The target is a phosphopantetheine attachment site from Eubacteriales.

Target sequence: MEIKQVILKILSSNTEIGEKIHNIKEDESLLDYGMDSLQMMRTVVEIEKALDFKFCDEDLLTANFTSIGSILASVKSVLSDTENN

Starting binder: SNNRIPTPAENEEMVEEILENQDQIEELLKNAYEQKLSEKAKLAKLFTTLFGKVRKIALLLKRPRISPKRKRRLIKRKDKLSDAVRQAVLELIA

Co-folded model of the target and the binder:
């Protein structure tokens, strides 16, 4: 139910990181743990699907999604802007 | 600056760039669907390019001074293409 838990579940099931995701610090690069760019792109779209929103197209670049922390911040930014729905 | 009113010629160039990139997205999407590739590197490059072009169009749409009707049409096409890229991610990336 919590946003971070949704992100971690999607990262675990859609990347080679798997359950190691729970041992990675929020500011660490997921690319250093074996996530490739395809897995990152799928993770982003799966997050949108799971949380029923879309990231702004101008923000769809790799640098915004390289860590648990940056993914979480990007999601919270969008959901904060659409507050009340 | 982003606050400066573009000249008619500058405005036309910005719109042409948007249209060109929208057509390129359609071509790249077709290529992504037509490729039965076992090579992740080619697919990664195609999707990196696709998301990059959608982002570029979104940024470009902030600049030109065009009629609200034309801007709404260009945004609608960009959104449709953006949705198509997302769908292709789900269908083509295992």
């Amino acid at each position: 139910m919590e946003i971070k838990q949704v992100i971690l579940k999607i990262l675990s099931s859609n990347t080679e990181i798997g359950e190691k995701i729970h041992n990675i610090k929020e500011d660490e690069s997921l690319l250093d743990y074996g996530m490739d760019s395809l897995q990152m792109m799928r993770t982003v779209v799966e997050i949108e699907k799971a949380l029923d929103f879309k990231f702004c197209d101008e923000d769809l670049l790799t640098a915004n999604f390289t860590s648990i922390g940056s993914i979480l911040a990007s999601v919270k930014s969008v959901l904060s802007d659409t507050e009340n729905n | 600056s982003n606050n400066r009113i573009p000249t008619p010629a500058e405005n036309e160039e910005m719109v042409e760039e948007i249209l060109e990139n929208q057509d390129q997205i359609e071509e790249l999407l077709k290529n992504a669907y037509e490729q039965k590739l076992s090579e992740k590197a080619k697919l990664a490059k195609l999707f990196t390019t696709l998301f990059g072009k959608v982002r570029k169009i979104a940024l470009l749409l902030k600049r030109p001074r065009i009629s609200p009707k034309r801007k709404r049409r260009l945004i609608k096409r960009k959104d449709k293409l953006s949705d198509a890229v997302r769908q292709a991610v789900l269908e083509l990336i295992a």

All structures and binding changes here are a model's predictions for each variant, and none has been measured.

## Round 1: R55Q+A58L

Our model estimates that R55Q+A58L diminishes binding, so the starting binder remains the baseline. Both sites are on the binder's helix 2. Arg55 lies against the target's Asp57, Glu58 and Leu61 and hydrogen bonds to the Glu58 backbone. Gln55 trades all that for a hydrogen bond to the target's Thr62, while the bulkier Leu58 picks up Leu61. The binder also shifts, and its Lys40 loses a salt bridge to the target's Asp36. Removing a positive charge beside an acidic patch is a plausible part of the cost.

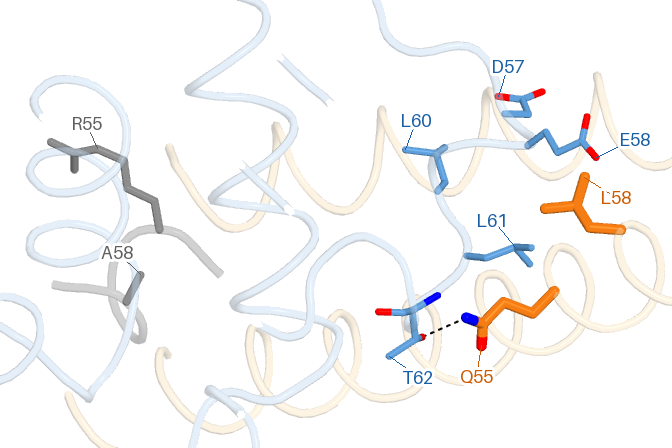
R55Q+A58L near target Asp57, Glu58, Leu61 and Thr62, with the old binder overlaid on the new pose, old side chains gray, new ones orange and target residues blue. Here and below, any dashes link polar atoms that lie close in one sampled model; only those that persist from model to model count as bonds in the text.

## Round 2: A44L+L90W

Predicted affinity after A44L+L90W stands about level with the baseline, which is kept. On helix 2, Leu44 retains alanine's contact with the target's Leu38 and adds Ser37. On helix 3, Trp90 covers the target's Val45 and Glu46 as leucine does, and extends to Arg42 and Lys49. There is room for both larger side chains, but the added contact brings no clear benefit.

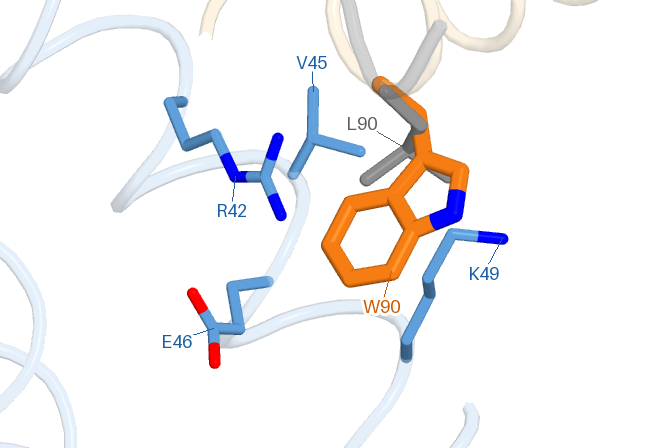
L90W beside target Arg42, Val45, Glu46 and Lys49.

## Round 3: R86H+I93L

For the binder carrying R86H+I93L, predicted association is strongly disfavored relative to the baseline, and the model cannot place it reliably. Arg86, on helix 3, normally forms salt bridges with the target's Glu48 and Asp57, hydrogen bonds to the Phe55 backbone and rests against Val45. Histidine is shorter and mostly neutral, so it is unlikely to span that site. The binder's Ile93, in a loop touching the target's Leu38 and Arg42, changes too and may share the blame.

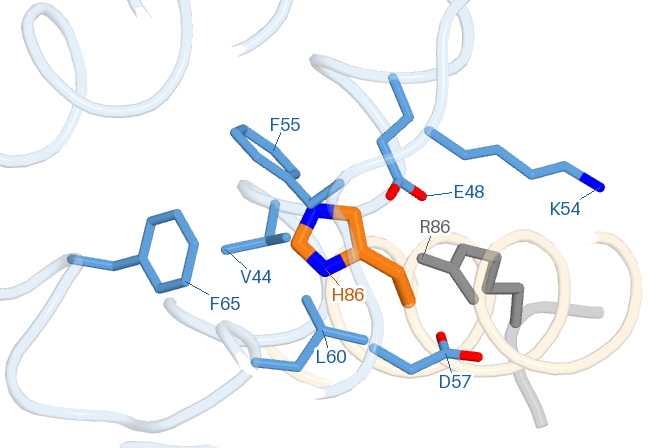
R86H overlaid on the baseline pose, among target Glu48, Lys54, Phe55 and Asp57.

## Round 4: D79N+V89L

The model estimates that D79N+V89L greatly weakens binding, and it finds no dependable arrangement for the complex. On paper, neutralizing the binder's Asp79 should relieve repulsion from the target's Asp57. Val89, also on helix 3, sits against the target's Arg42 and Val45, where a longer leucine might crowd the fit. Without a trustworthy structure, the cause stays open.

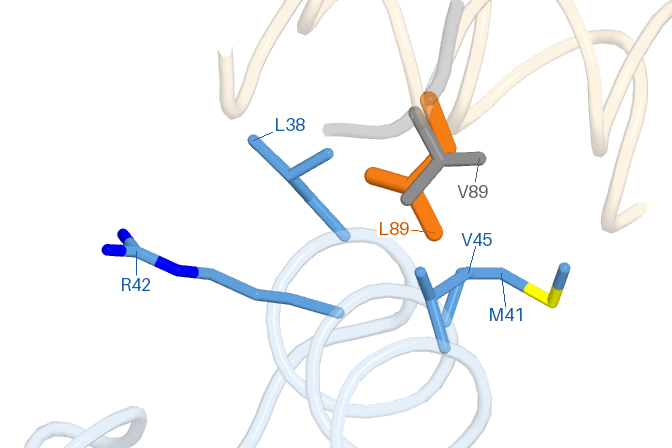
V89L near target Leu38, Met41, Arg42 and Val45.

## Round 5: F47L+T48W

Computed affinity after F47L+T48W falls below the baseline. Leu47 on helix 2 still touches the target's Met41, as phenylalanine does. Next door, Thr48 only grazes Met41, whereas Trp48 spreads over the target's Ser37, Met40, Met41, Leu61 and Thr62 and hydrogen bonds to the Ser37 backbone. The contacts look richer and do not explain the decline, though losing the aromatic ring at binder position 47 could matter.

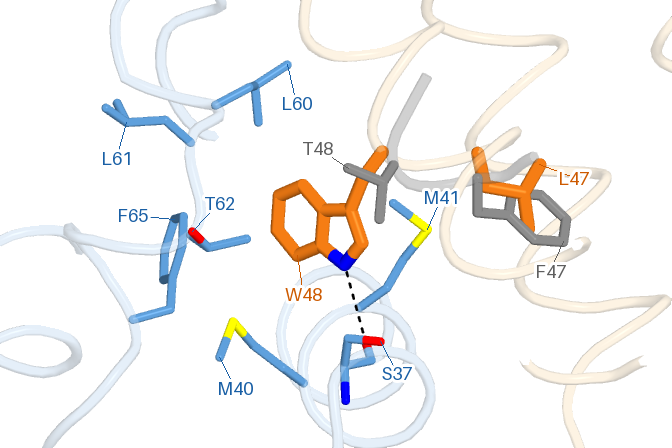
F47L+T48W facing target Ser37, Met40, Met41, Leu61 and Thr62.

## Round 6: R55F+R86E

With R55F+R86E, modelled association is far less favorable than for the baseline, and the binder's placement becomes uncertain. Phe55 removes a positive charge beside the target's Asp57 and Glu58. Glu86 puts a negative charge where arginine bridges the target's Glu48 and Asp57. Both mutations look poorly suited to this acidic surface.

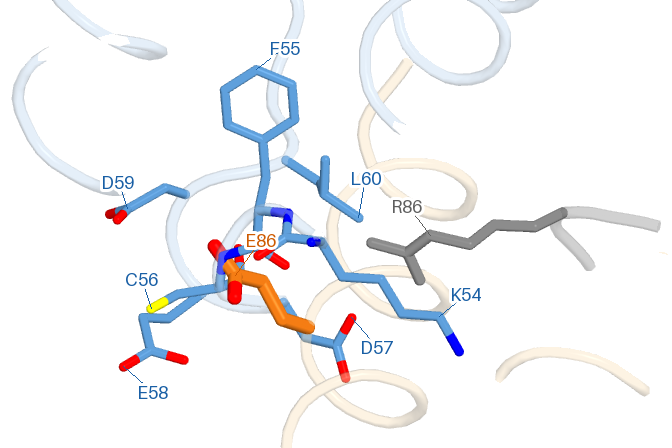
R86E overlaid on the baseline pose, near target Lys54, Phe55, Asp57 and Glu58.

## Round 7: K62Q+R86A

Our model estimates that K62Q+R86A sharply reduces binding, again without a reliable complex. Neutral Gln62 on helix 2 cannot reproduce lysine's salt bridge to the target's Glu58, and Ala86 has neither arginine's reach nor its charge. Alanine introduces no bulk or repulsion, so simply losing these interactions may be enough to unsettle the interface.

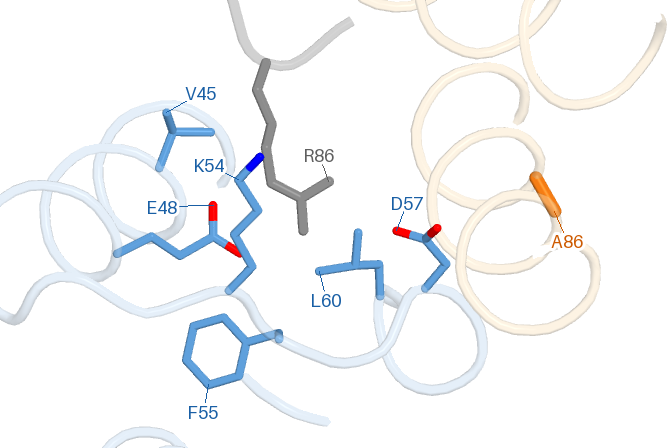
R86A overlaid on the baseline pose, near target Val45, Glu48, Phe55 and Asp57.

## Round 8: A44I+V89A

Predicted affinity after A44I+V89A is far below the baseline, with no convincing docked structure. Ile44 puts a side chain branched close to the backbone where alanine meets the target's Leu38. Ala89 shrinks the group facing the target's Arg42 and Val45. Leucine fits at binder position 44 in round 2, so size alone is an unlikely explanation, although shape could contribute.

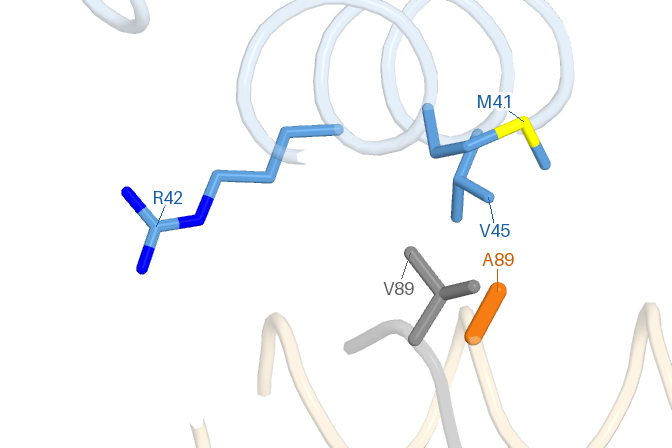
V89A facing target Met41, Arg42 and Val45.

## Round 9: A44D+K62R

For the binder carrying A44D+K62R, predicted association is favored over the baseline, and both mutations are carried forward. Asp44 keeps the contact with the target's Leu38 and adds a hydrogen bond to Ser37, which alanine's methyl group cannot make. Arg62 preserves the salt bridge to the target's Glu58 and lies more closely against that residue. Either helix 2 change could account for the gain.

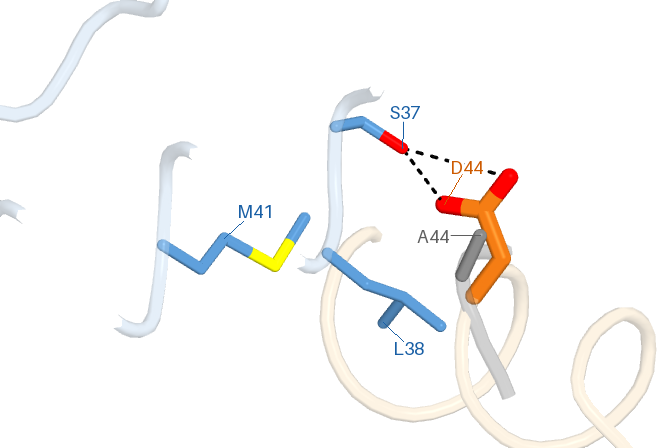
A44D beside target Ser37, Leu38 and Met41.

## Round 10: L59K+I93A

The model estimates that L59K+I93A weakens binding relative to the new baseline. Lys59 on helix 2 stays against the target's Glu58 and gains a backbone hydrogen bond, but forms no salt bridge, and the binder's Ala58 loses touch with that glutamate. In the loop, Ala93 still reaches the target's Leu38 but gives up isoleucine's side-chain contact and backbone hydrogen bond with Arg42. Those losses may outweigh the new bond.

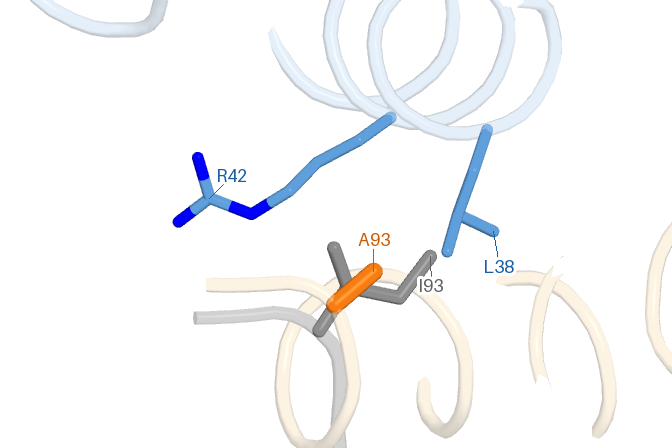
I93A near target Leu38 and Arg42.

## Round 11: D83E+L90R

Computed affinity after D83E+L90R lies far below the baseline. On helix 3, Glu83 maintains aspartate's salt bridge to the target's Lys54. Arg90 still touches the target's Val45 but loses leucine's contact with Glu46 and the backbone hydrogen bond to Arg42. That makes Arg90 the likelier culprit, perhaps because its charge sits poorly near the target's Arg42 and Lys49, but the mutations are not tested separately.

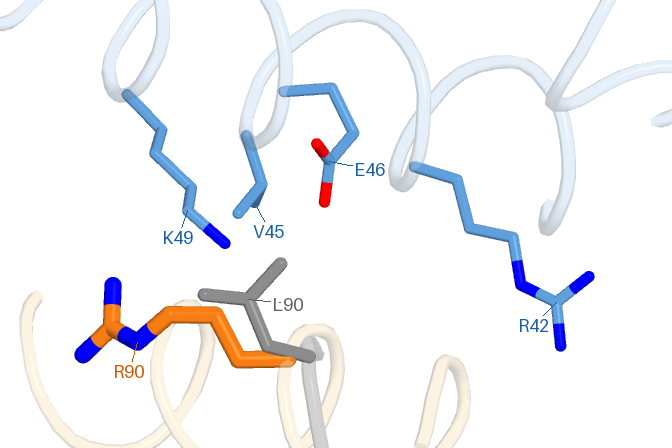
L90R among target Arg42, Val45, Glu46 and Lys49.

## Round 12: D83E+R86H

With D83E+R86H, modelled association is heavily disfavored against the baseline, and the binding geometry is unresolved. Glu83 can pair with the target's Lys54, as round 11 shows, while His86 again removes the arginine linking the target's Glu48 and Asp57. Suspicion falls mainly on His86, although Glu83 has now appeared in two poorly scoring variants itself.

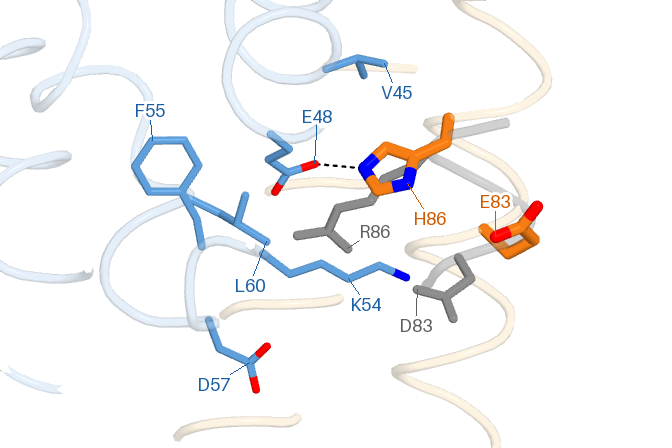
D83E+R86H near target Glu48, Lys54, Phe55 and Asp57.

## Round 13: K42D+V54L

Our model estimates that K42D+V54L boosts binding, and this variant becomes the baseline. Both sites are on helix 2. Binder position 42 has no lasting contact with the target as either lysine or aspartate. Leu54 touches the target's Asp57 just as valine does, while the binder's Arg55 loses its contact there. These contacts do not explain the gain, which might be indirect, through charge balance or leucine's greater preference for helices.

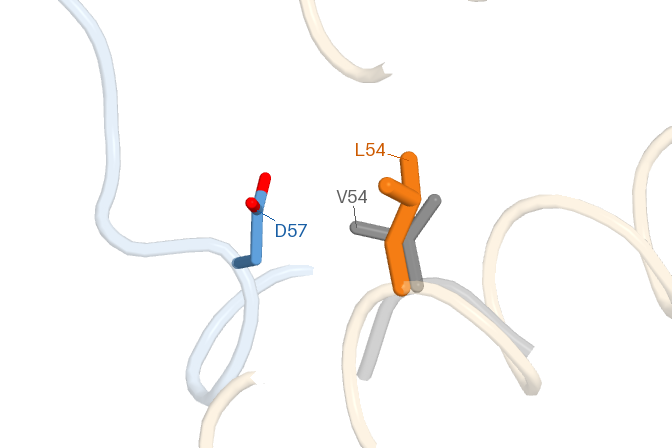
V54L beside target Asp57.

## Round 14: K40R+R62E

Predicted affinity after K40R+R62E roughly matches the baseline, so neither mutation is kept. Arg40 on helix 2 does the same job as lysine, pairing with the target's Asp36 and touching Leu38. Glu62, however, replaces a salt bridge to the target's Glu58 with two negative charges side by side. Either that bridge contributes little or Arg40 compensates for its loss.

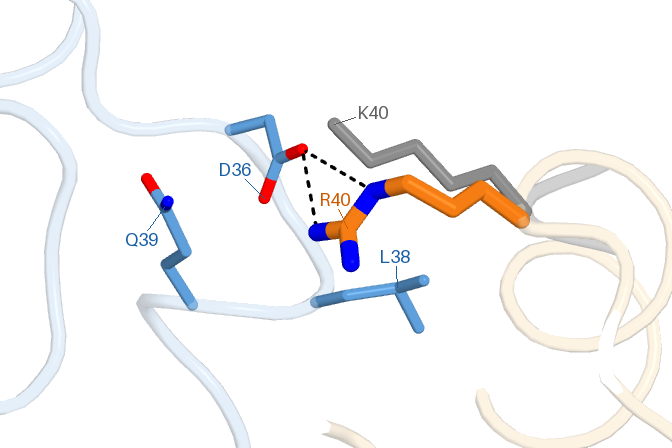
K40R near target Asp36, Leu38 and Gln39.

## Round 15: D44A+L54V

For the binder carrying D44A+L54V, computed association is on par with the baseline, which stays in place. Both mutations restore starting residues. Ala44 loses the hydrogen bond to the target's Ser37 but still touches Leu38, and Val54 still meets the target's Asp57. Since undoing half of each accepted pair costs so little, the earlier gains cannot safely be credited to Asp44 or Leu54. The binder's remaining Asp42 and Arg62 may matter more than their contacts suggest.

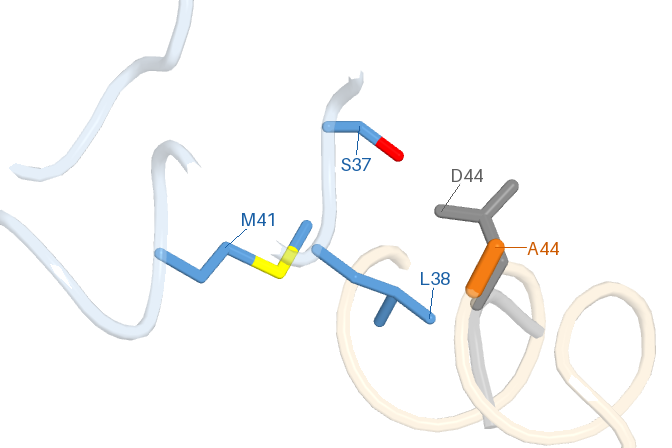
D44A beside target Ser37, Leu38 and Met41.

## Round 16: V89A+I93N

The model estimates that V89A+I93N leaves binding essentially unchanged, and the baseline is retained. Ala89 trades side-chain contacts with the target's Arg42 and Val45 for Met41 and a backbone hydrogen bond to Arg42. Asn93 keeps its own backbone bond to Arg42 but loses isoleucine's nonpolar contacts. Elsewhere, the binder's Lys40 and Asp44 leave the target's Leu38, with Lys40 gaining a salt bridge to Glu16 and Asp44 a hydrogen bond to the Ser37 backbone. New polar contacts may offset the losses. Ala89 is tolerated here, unlike the combination in round 8, so its effect seems to depend on context.

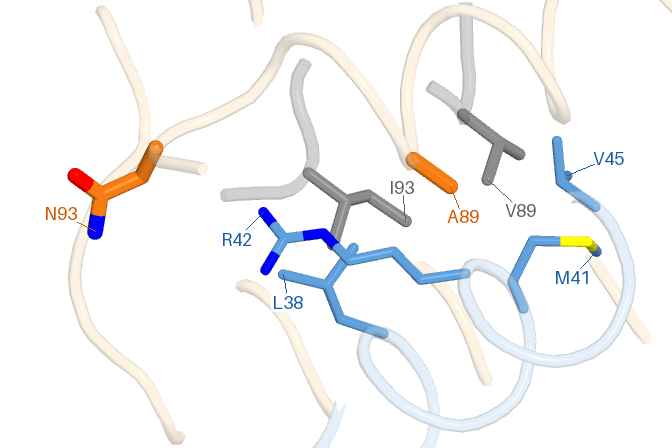
V89A+I93N near target Leu38, Met41, Arg42 and Val45.

## Round 17: K40N+D44Y

Predicted affinity after K40N+D44Y drops far below the baseline, and the model cannot settle on a complex. Short, neutral Asn40 cannot make lysine's salt bridge to the target's Asp36. Tyr44 brings a large ring to the spot where aspartate meets the target's Ser37 and Leu38. Alanine shows that the aspartate's hydrogen bond is dispensable, so the lost positive charge or crowding by the ring is more likely responsible.

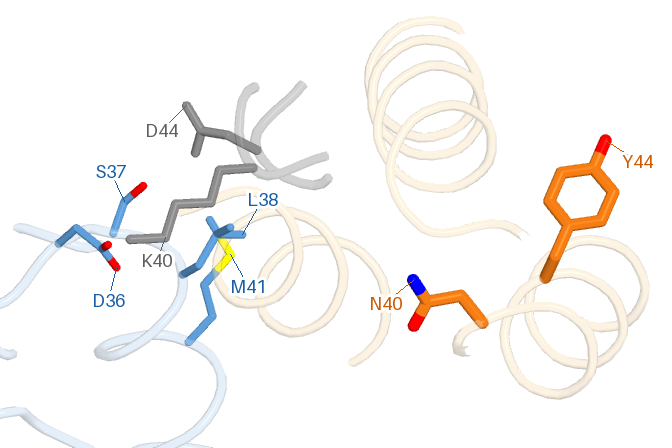
K40N+D44Y overlaid on the baseline pose, near target Asp36, Ser37, Leu38 and Met41.

## Round 18: R62K+R86W

With R62K+R86W, modelled association is much poorer than for the baseline, and no reliable binding mode emerges. Lys62 is the starting residue and can pair with the target's Glu58, which points to Trp86 as the main problem. Tryptophan offers plenty of surface but no charge for the target's Glu48 and Asp57.

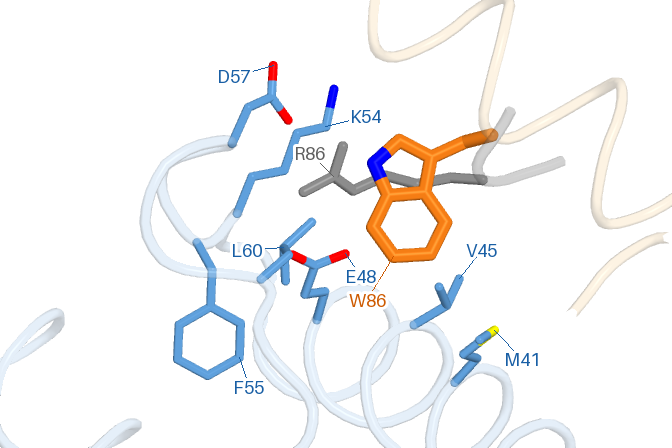
R86W overlaid on the baseline pose, among target Val45, Glu48, Phe55 and Asp57.

## The final design

The best design is the round 13 baseline, carrying K42D+A44D+V54L+K62R. Its predicted binding is far better than the starting binder's, and its interface is modelled with confidence.

Final binder: SNNRIPTPAENEEMVEEILENQDQIEELLKNAYEQKLSEKADLDKLFTTLFGKLRKIALLLRRPRISPKRKRRLIKRKDKLSDAVRQAVLELIA

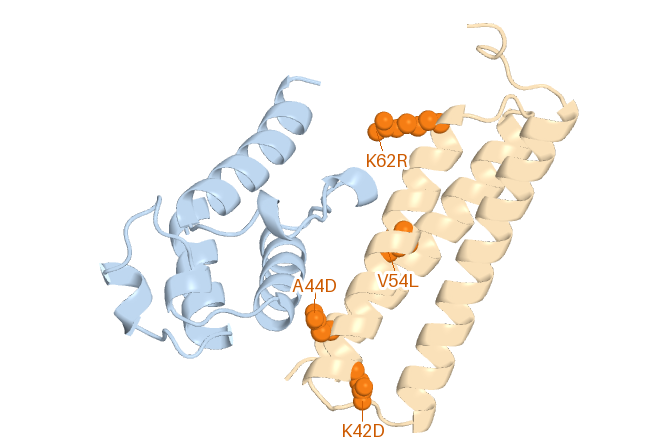
The whole final complex, with the target pale blue, the binder pale orange and the side chains that differ from the start as orange spheres.

## What this target wants

Above all, the predictions favor arginine at binder position 86, where it reaches the target's Glu48, Asp57 and Phe55 backbone at once. Every variant with histidine, glutamate, alanine or tryptophan there fares far worse, although each carries a second mutation. The binder's Lys78 and Ser82 also engage the target's Asp57, and Asp83 pairs with the target's Lys54.

On helix 2, the predictions favor lysine or arginine at position 40, facing the target's Asp36, and keeping Arg55 beside the target's Glu58 and Leu61. Arg62 also pairs with that glutamate, but its charge appears less critical. Position 44 accommodates alanine, aspartate or leucine, whereas variants with isoleucine or tyrosine do badly. Position 54 takes valine or leucine, and Asp42 is worth keeping even though its role is unexplained.

The nonpolar contacts come from the binder's Leu43, Phe47 and Phe51 over the target's Leu38, Met41 and Leu60, and from the binder's Val89, Leu90 and Ile93 along the target's helix from Leu38 to Glu46. Position 90 accepts leucine or tryptophan but appears a poor place for arginine, and positions 89 and 93 can change together in at least one combination. The predictions give little reason to add bulk just to touch more of the target, and favor preserving the positive charges that face its acidic residues, especially at binder positions 40 and 86.